Fitting a minibinder to a viral head-tail joining protein

The site on this head-tail joining protein, a sequence from a viral metagenome, mixes two kinds of chemistry. Leucines and aromatic rings, which favor burial, lie among arginines and lysines, which need water or polar partners. A binder has to cover the first group while accommodating the second.

The target, possibly one domain of a larger protein, was: MSYNSLLIELCDLVQVTETKWGDRTETTTAGVPCRFVWKQRIVRNMQGEEQMSVGRVFFKTGVTIKATTKILFDGERFAVLQIRKPADSTARHHIEVDIA

The 70-residue starting binder was: SEEAEYMRALLEFAREFFPDIEEYSDEARELMRQMTEIVESGEGSEETKRRFEDLLNQLFEAAADESDAQ

A model of the two together, with the target as the first chain:
Amino acid sequence: MSYNSLLIELCDLVQVTETKWGDRTETTTAGVPCRFVWKQRIVRNMQGEEQMSVGRVFFKTGVTIKATTKILFDGERFAVLQIRKPADSTARHHIEVDIA
Amino acid sequence: SEEAEYMRALLEFAREFFPDIEEYSDEARELMRQMTEIVESGEGSEETKRRFEDLLNQLFEAAADESDAQ
Repeated sequence: MSYNSLLIELCDLVQVTETKWGDRTETTTAGVPCRFVWKQRIVRNMQGEEQMSVGRVFFKTGVTIKATTKILFDGERFAVLQIRKPADSTARHHIEVDIA
Repeated sequence: SEEAEYMRALLEFAREFFPDIEEYSDEARELMRQMTEIVESGEGSEETKRRFEDLLNQLFEAAADESDAQ
């Protein structure tokens, strides 16, 4: 049995990369184990602005999440508002992401 | 039973996922205590499994609330 038993849902992660010529590419990693907590919160986004988050997603450490990453779940596309890595633990096993 | 083994494994993973449980809120600490009691009881009924899963959902909500307080 693996962390997938705790992370009971699957999402797709879309990494968005812009080339030096201004072209956008999107690379999708499908079936990433995760767990959603669907609770609205006011969060401070990466630009320092307050914004409504529709929920939070938990991932294992090692999953790549960036400000430009899109999270696909249940036919919806969510933006990353903030990435949280709990700093008070020496043995981290998760990342938390505020989504909208 | 299969249910009891399932809950034991989930508790072990939860402890690895949240290694500093004593630094969480009183709510998170109590949730972990109750989940531990269920696992130590060895009971594997479907009702007990549903209760355990509800406690686990609450644990993730409590963890999210604690991260907000940071």

All structures and outcomes here were computed, and none was measured in an experiment.

At the start, the binder's first helix lay against the target's N-terminal residues and reached F58, F59 and H94. Its third helix crossed the target's R35 and F58, then presented acidic side chains to K39, R41, R56 and R84. Each mutant was compared with the working design, meaning the best one so far.

The first mutation was A64->V, in the binder's third helix. The alanine rested against the target's R56 and F58 and made a backbone hydrogen bond to R56. For this mutant, predicted affinity stayed about level, and the working design was unchanged. Valine reached further, to the target's V37 and R41, but lost the backbone bond, while the binder's S67 switched its hydrogen bond from E96 to R56. The gains and losses may have canceled.

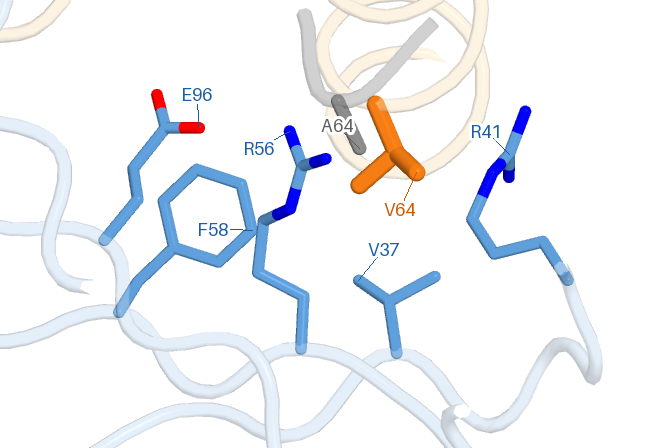
A64->V with target residues V37, R41, R56, F58 and E96; in close-ups the old side chain is gray, the new one orange and the target blue. Each close-up shows one of several predicted models, with close polar atoms joined by dashes; the discussion ignores those that don't recur across predictions.

A64->R replaced the same alanine beside the target's R56 and F58. Bearing this substitution, the binder was predicted to bind far less strongly. The complex could not be modelled reliably, so there were no contacts to interpret. A long, positive side chain would plausibly be both crowded and repelled near the target's R41 and R56.

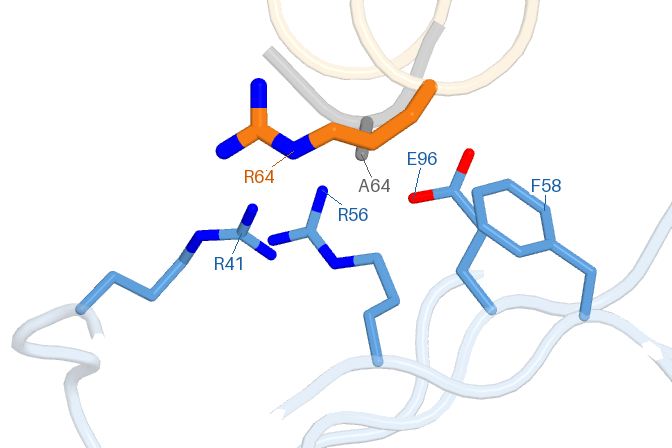
A64->R with the target's R41, R56, F58 and E96.

F17->I changed a residue in the first helix whose ring touched the target's Y3, L6, L7, F58, F59 and H94, and whose backbone hydrogen-bonded to H94. The prediction marked this mutant as probably a better binder, and it became the working design. Isoleucine kept F59, H94 and the backbone bond, and added K60. The binder also shifted: its Y6 met the target's L6 and L7, its F13 moved from L6 to P33, and its L10 left S5 and L6. The smaller hydrophobic side chain may have let the whole helix settle more favorably.

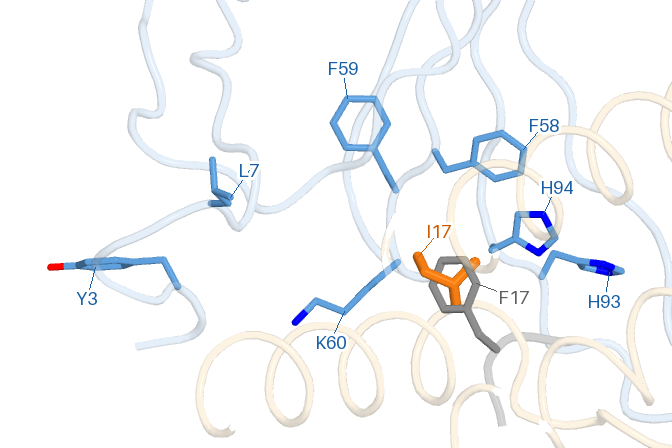
F17->I with the target's Y3, L7, F58, F59, K60, H93 and H94.

I17->S then replaced that isoleucine, which lay against the target's F59, K60 and H94. Predicted affinity fell sharply relative to the working design. Serine preserved the backbone bond to H94 but none of the packing, and a new contact between the binder's F13 and the target's R35 did not compensate. Position 17 seemed to need enough nonpolar bulk to cover this patch, with isoleucine fitting better than phenylalanine.

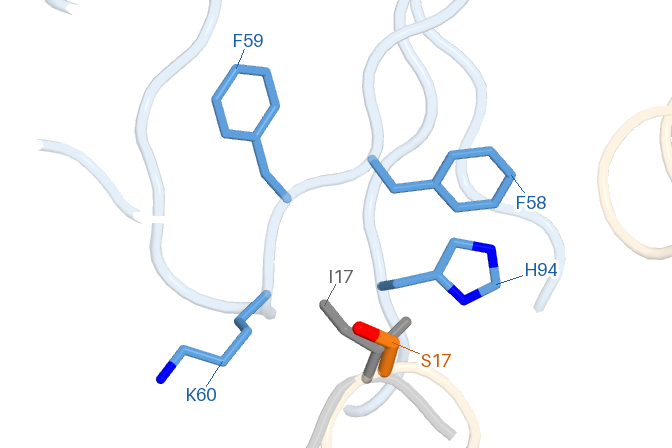
I17->S with the target's F58, F59, K60 and H94.

D65->Y altered a third-helix aspartate that formed a salt bridge with the target's R41. With tyrosine there, the binder was expected to bind much more weakly. The ring found no lasting partner on the target, so a charge pair had apparently been given up for nothing in return.

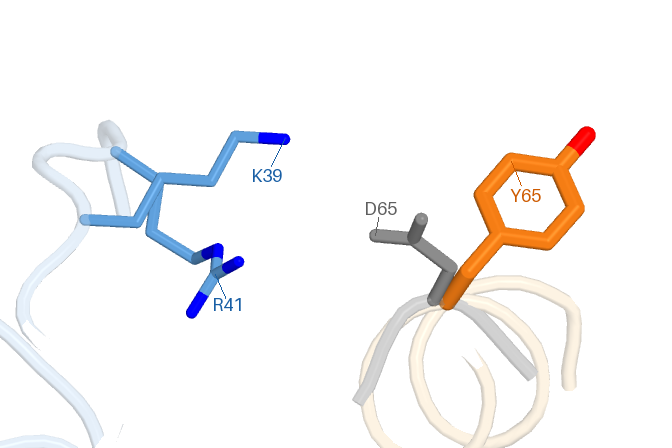
D65->Y with the target's K39 and R41.

D20->W was in the loop after the first helix, where the binder's aspartate sat near a like charge, the target's D88. This was probably a worse binder, according to the prediction. Tryptophan lay against the target's D88 and R92, but the backbone bond from the binder's I17 to H94 disappeared. Accommodating the large ring may have disturbed the end of the helix, costing more than any relief from repulsion.

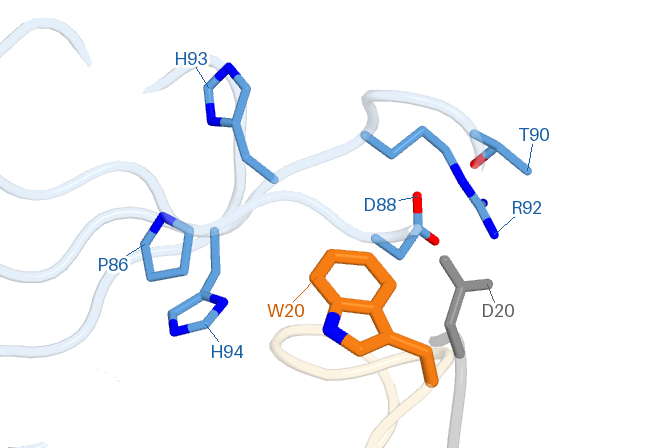
D20->W with the target's P86, D88, T90, R92, H93 and H94.

F60->I changed the third-helix phenylalanine that leaned on the target's R35 and F58. Computed affinity dropped steeply, and no dependable arrangement of the complex emerged. An aromatic face can pair with both an arginine and another ring. Isoleucine is hydrophobic too, but it probably lacked the reach and flat shape needed here.

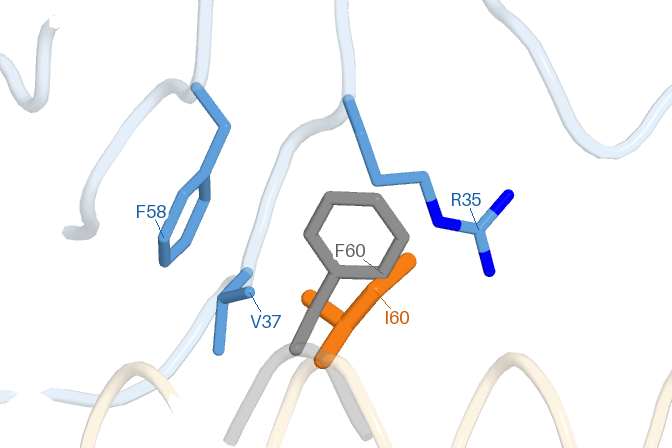
F60->I with the target's R35, V37 and F58.

A64->S added a hydroxyl to the alanine next to the target's R56 and F58. The resulting binder was predicted to bind less strongly. Serine kept the backbone bond and the F58 contact, and made a further hydrogen bond to R56, but the binder's D68 lost its salt bridge with the target's R84. The added bond may not have repaid that loss or the cost of taking a hydroxyl out of water.

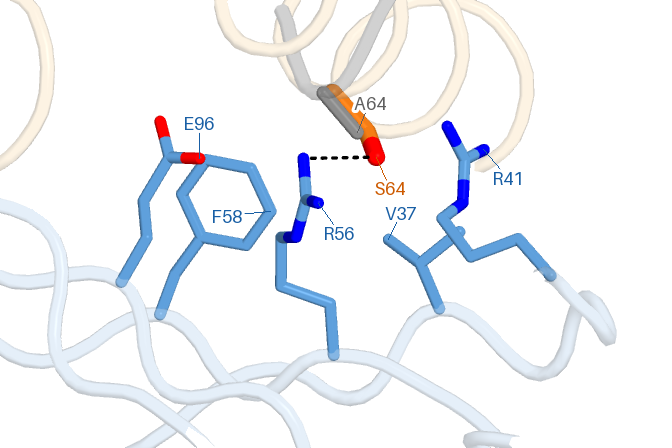
A64->S with the target's V37, R41, R56, F58 and E96.

L56->K replaced a third-helix leucine that lay against the target's R35. The prediction pointed to a much worse binder. Lysine brought a positive charge close to that arginine, and the hydrogen bond from the binder's N57 to R35 was lost, although the binder's F13 gained contact with it. Leucine can cover part of an arginine without repelling it, which likely explains the difference.

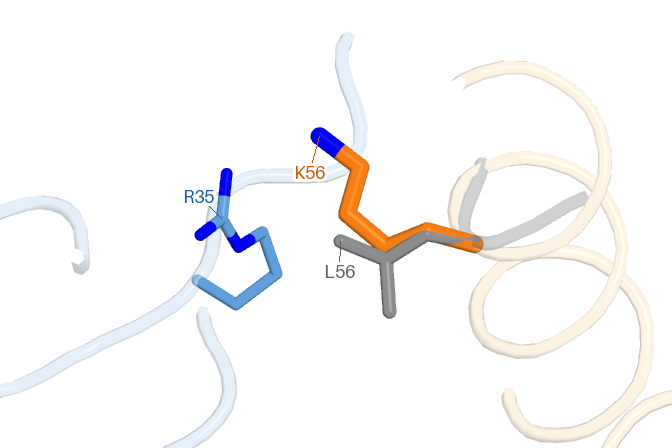
L56->K with the target's R35.

D20->S returned to the binder's loop aspartate near the target's D88. Predicted affinity was essentially unchanged, and the aspartate stayed in the working design. Serine touched D88 and removed the like-charge pairing without breaking other contacts. That suggested the repulsion had cost little, and that tryptophan's problem had been its size.

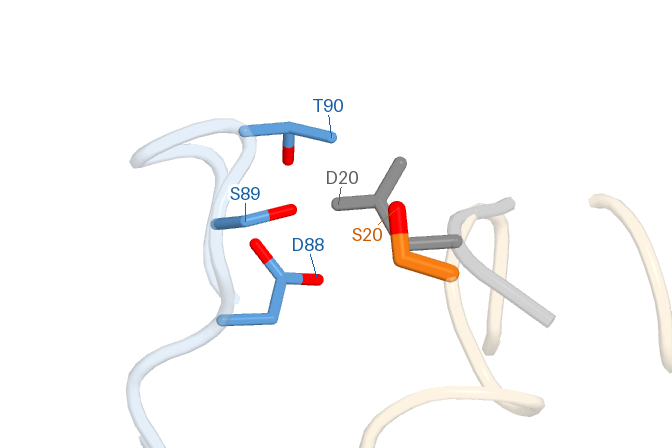
D20->S with the target's D88, S89 and T90.

F60->R put arginine in place of the ring that rested on the target's R35 and F58. Carrying it, the binder was predicted to hold the target far more weakly, and the model gave no trustworthy placement. Repulsion from R35 may have contributed, but uncharged isoleucine had also fared badly, so loss of the aromatic ring was the simplest shared explanation.

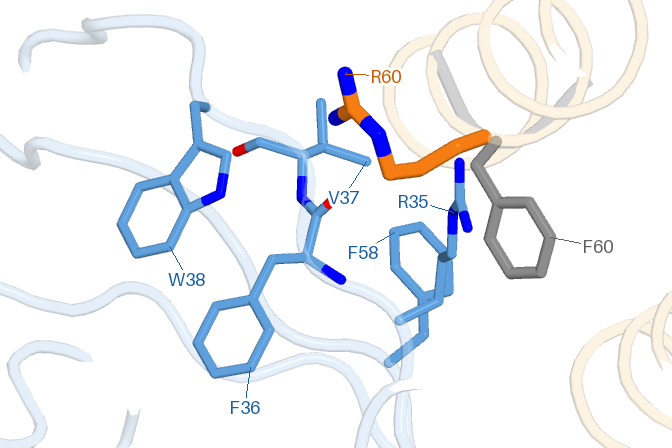
F60->R, laid onto the earlier design's pose, with the target's R35, F36, V37, W38 and F58.

E23->L changed another loop residue, a glutamate that sat near the target's D88 and hydrogen-bonded to S89. The computed result suggested a neutral change, and it was not carried forward. Leucine touched D88 and gave up the hydrogen bond, while the binder's D20 also ceased to be close to D88. Again, easing like charges around this loop appeared to buy little.

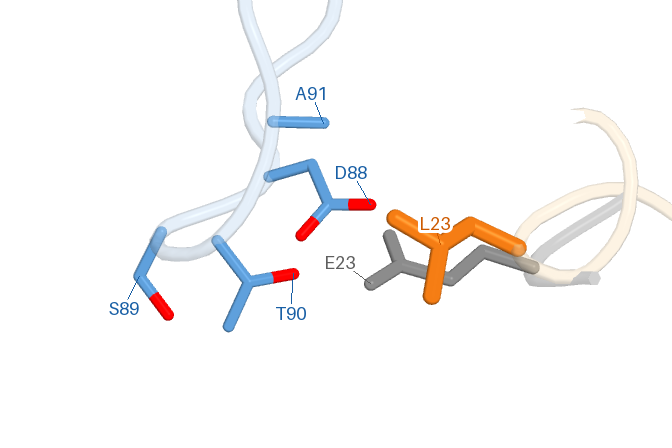
E23->L with the target's D88, S89, T90 and A91.

A64->Y placed a large ring where alanine had met the target's R56 and F58. Modelled affinity fell. Tyrosine kept the backbone bond and lay against the target's V37, K39 and R56, but it left F58, and the binder's D65 lost its salt bridge with R41. Contacts with the target's L7 were rearranged as well. The ring probably found room at the expense of its neighbors.

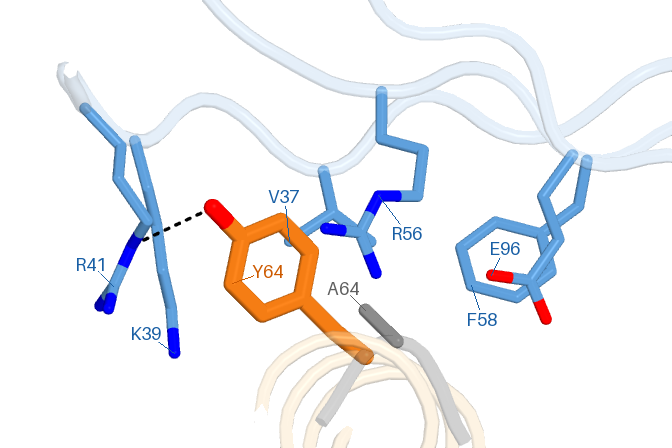
A64->Y with the target's V37, K39, R41, R56, F58 and E96.

D65->G removed the side chain that paired with the target's R41. This binder was expected to bind less strongly. Glycine made no persistent contact, and the binder's Y6 lost touch with the target's L6. Glycine can loosen a helix, but since tyrosine had also lowered the prediction, the missing negative charge was the likely common cause.

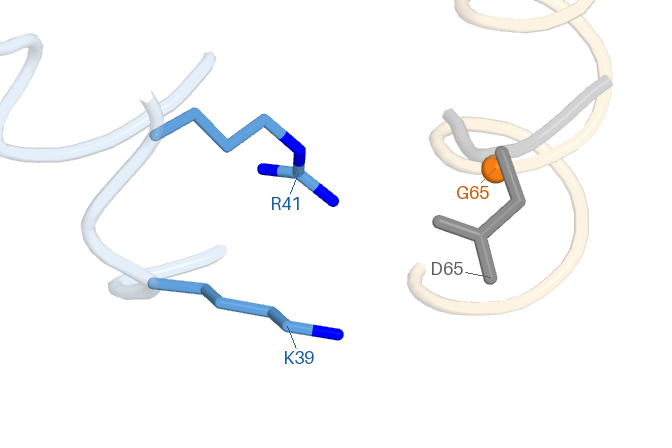
D65->G with the target's K39 and R41.

S41->R was in the binder's second helix, at a serine with no stable contact with the target. The prediction indicated a probably better binder, and it became the working design, retaining I17. The new arginine had no stable target contact either. The binder's F13 gained contact with the target's R35, but that had also happened in the I17->S and L56->K mutants, so the contacts did not explain the improvement. An indirect effect on the binder's fold was possible.

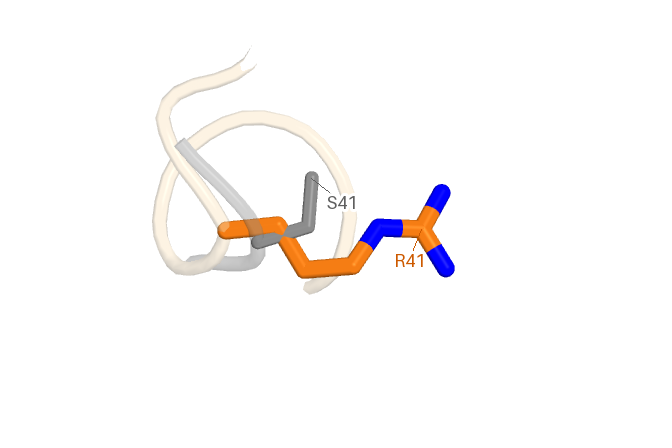
S41->R, with no target residue close enough to be drawn.

D65->W exchanged the aspartate paired with the target's R41 for tryptophan. Predicted affinity fell a long way below that of the working design. The ring only grazed the target's K39 and R41, and the binder's F13 lost its contact with R35. Both aromatics at this position had fared worse than glycine in their respective comparisons, suggesting that bulk added to the penalty for losing the charge.

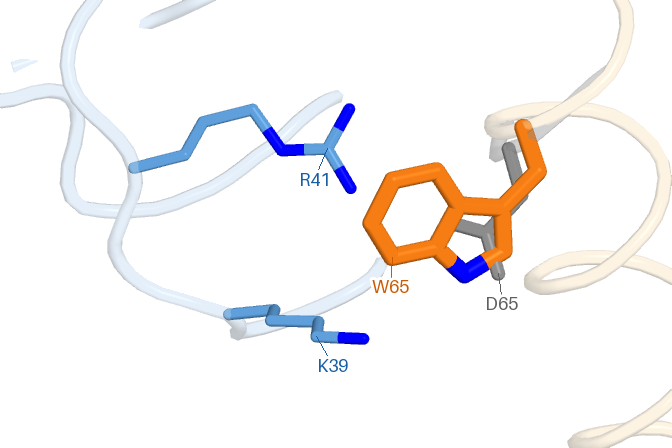
D65->W with the target's K39 and R41.

The best design overall carried F17->I and S41->R, and was predicted to bind far better than the start, with a confidently modelled interface. Its sequence was: SEEAEYMRALLEFAREIFPDIEEYSDEARELMRQMTEIVERGEGSEETKRRFEDLLNQLFEAAADESDAQ

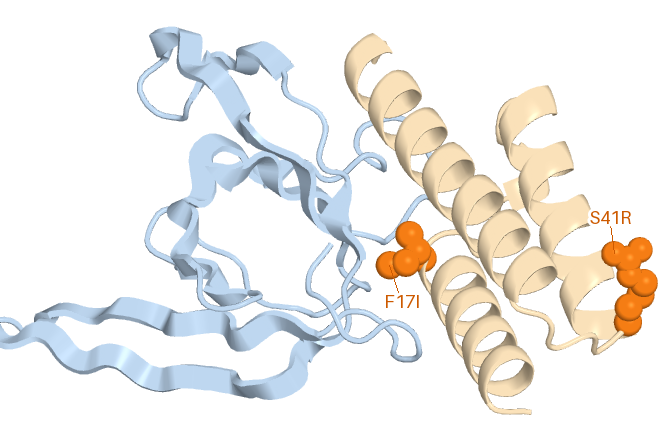
The final complex, with the target pale blue, the binder pale orange and side chains that differ from the start as orange spheres.

Against this target, the predictions favored a hydrophobic center with acidic support. Binder position 17 did best with isoleucine against the target's F59, K60 and H94. Position 60 needed its phenylalanine over R35 and F58, and position 56 favored leucine over lysine beside R35. Position 64 suited a small nonpolar residue, alanine or valine, and position 65 favored aspartate facing the target's R41. The binder's F13, F18, N57 and D68 also contributed contacts, though they were never mutated. Arginine at binder position 41 was favored for reasons that remained unclear.

The predictions argued against positive charges beside the target's arginines, serine at binder positions 17 and 64, and large rings at 20, 64 and 65. Removing acids near the target's D88 brought no gain. Extra contacts did not help when they came at the cost of an existing salt bridge or backbone hydrogen bond.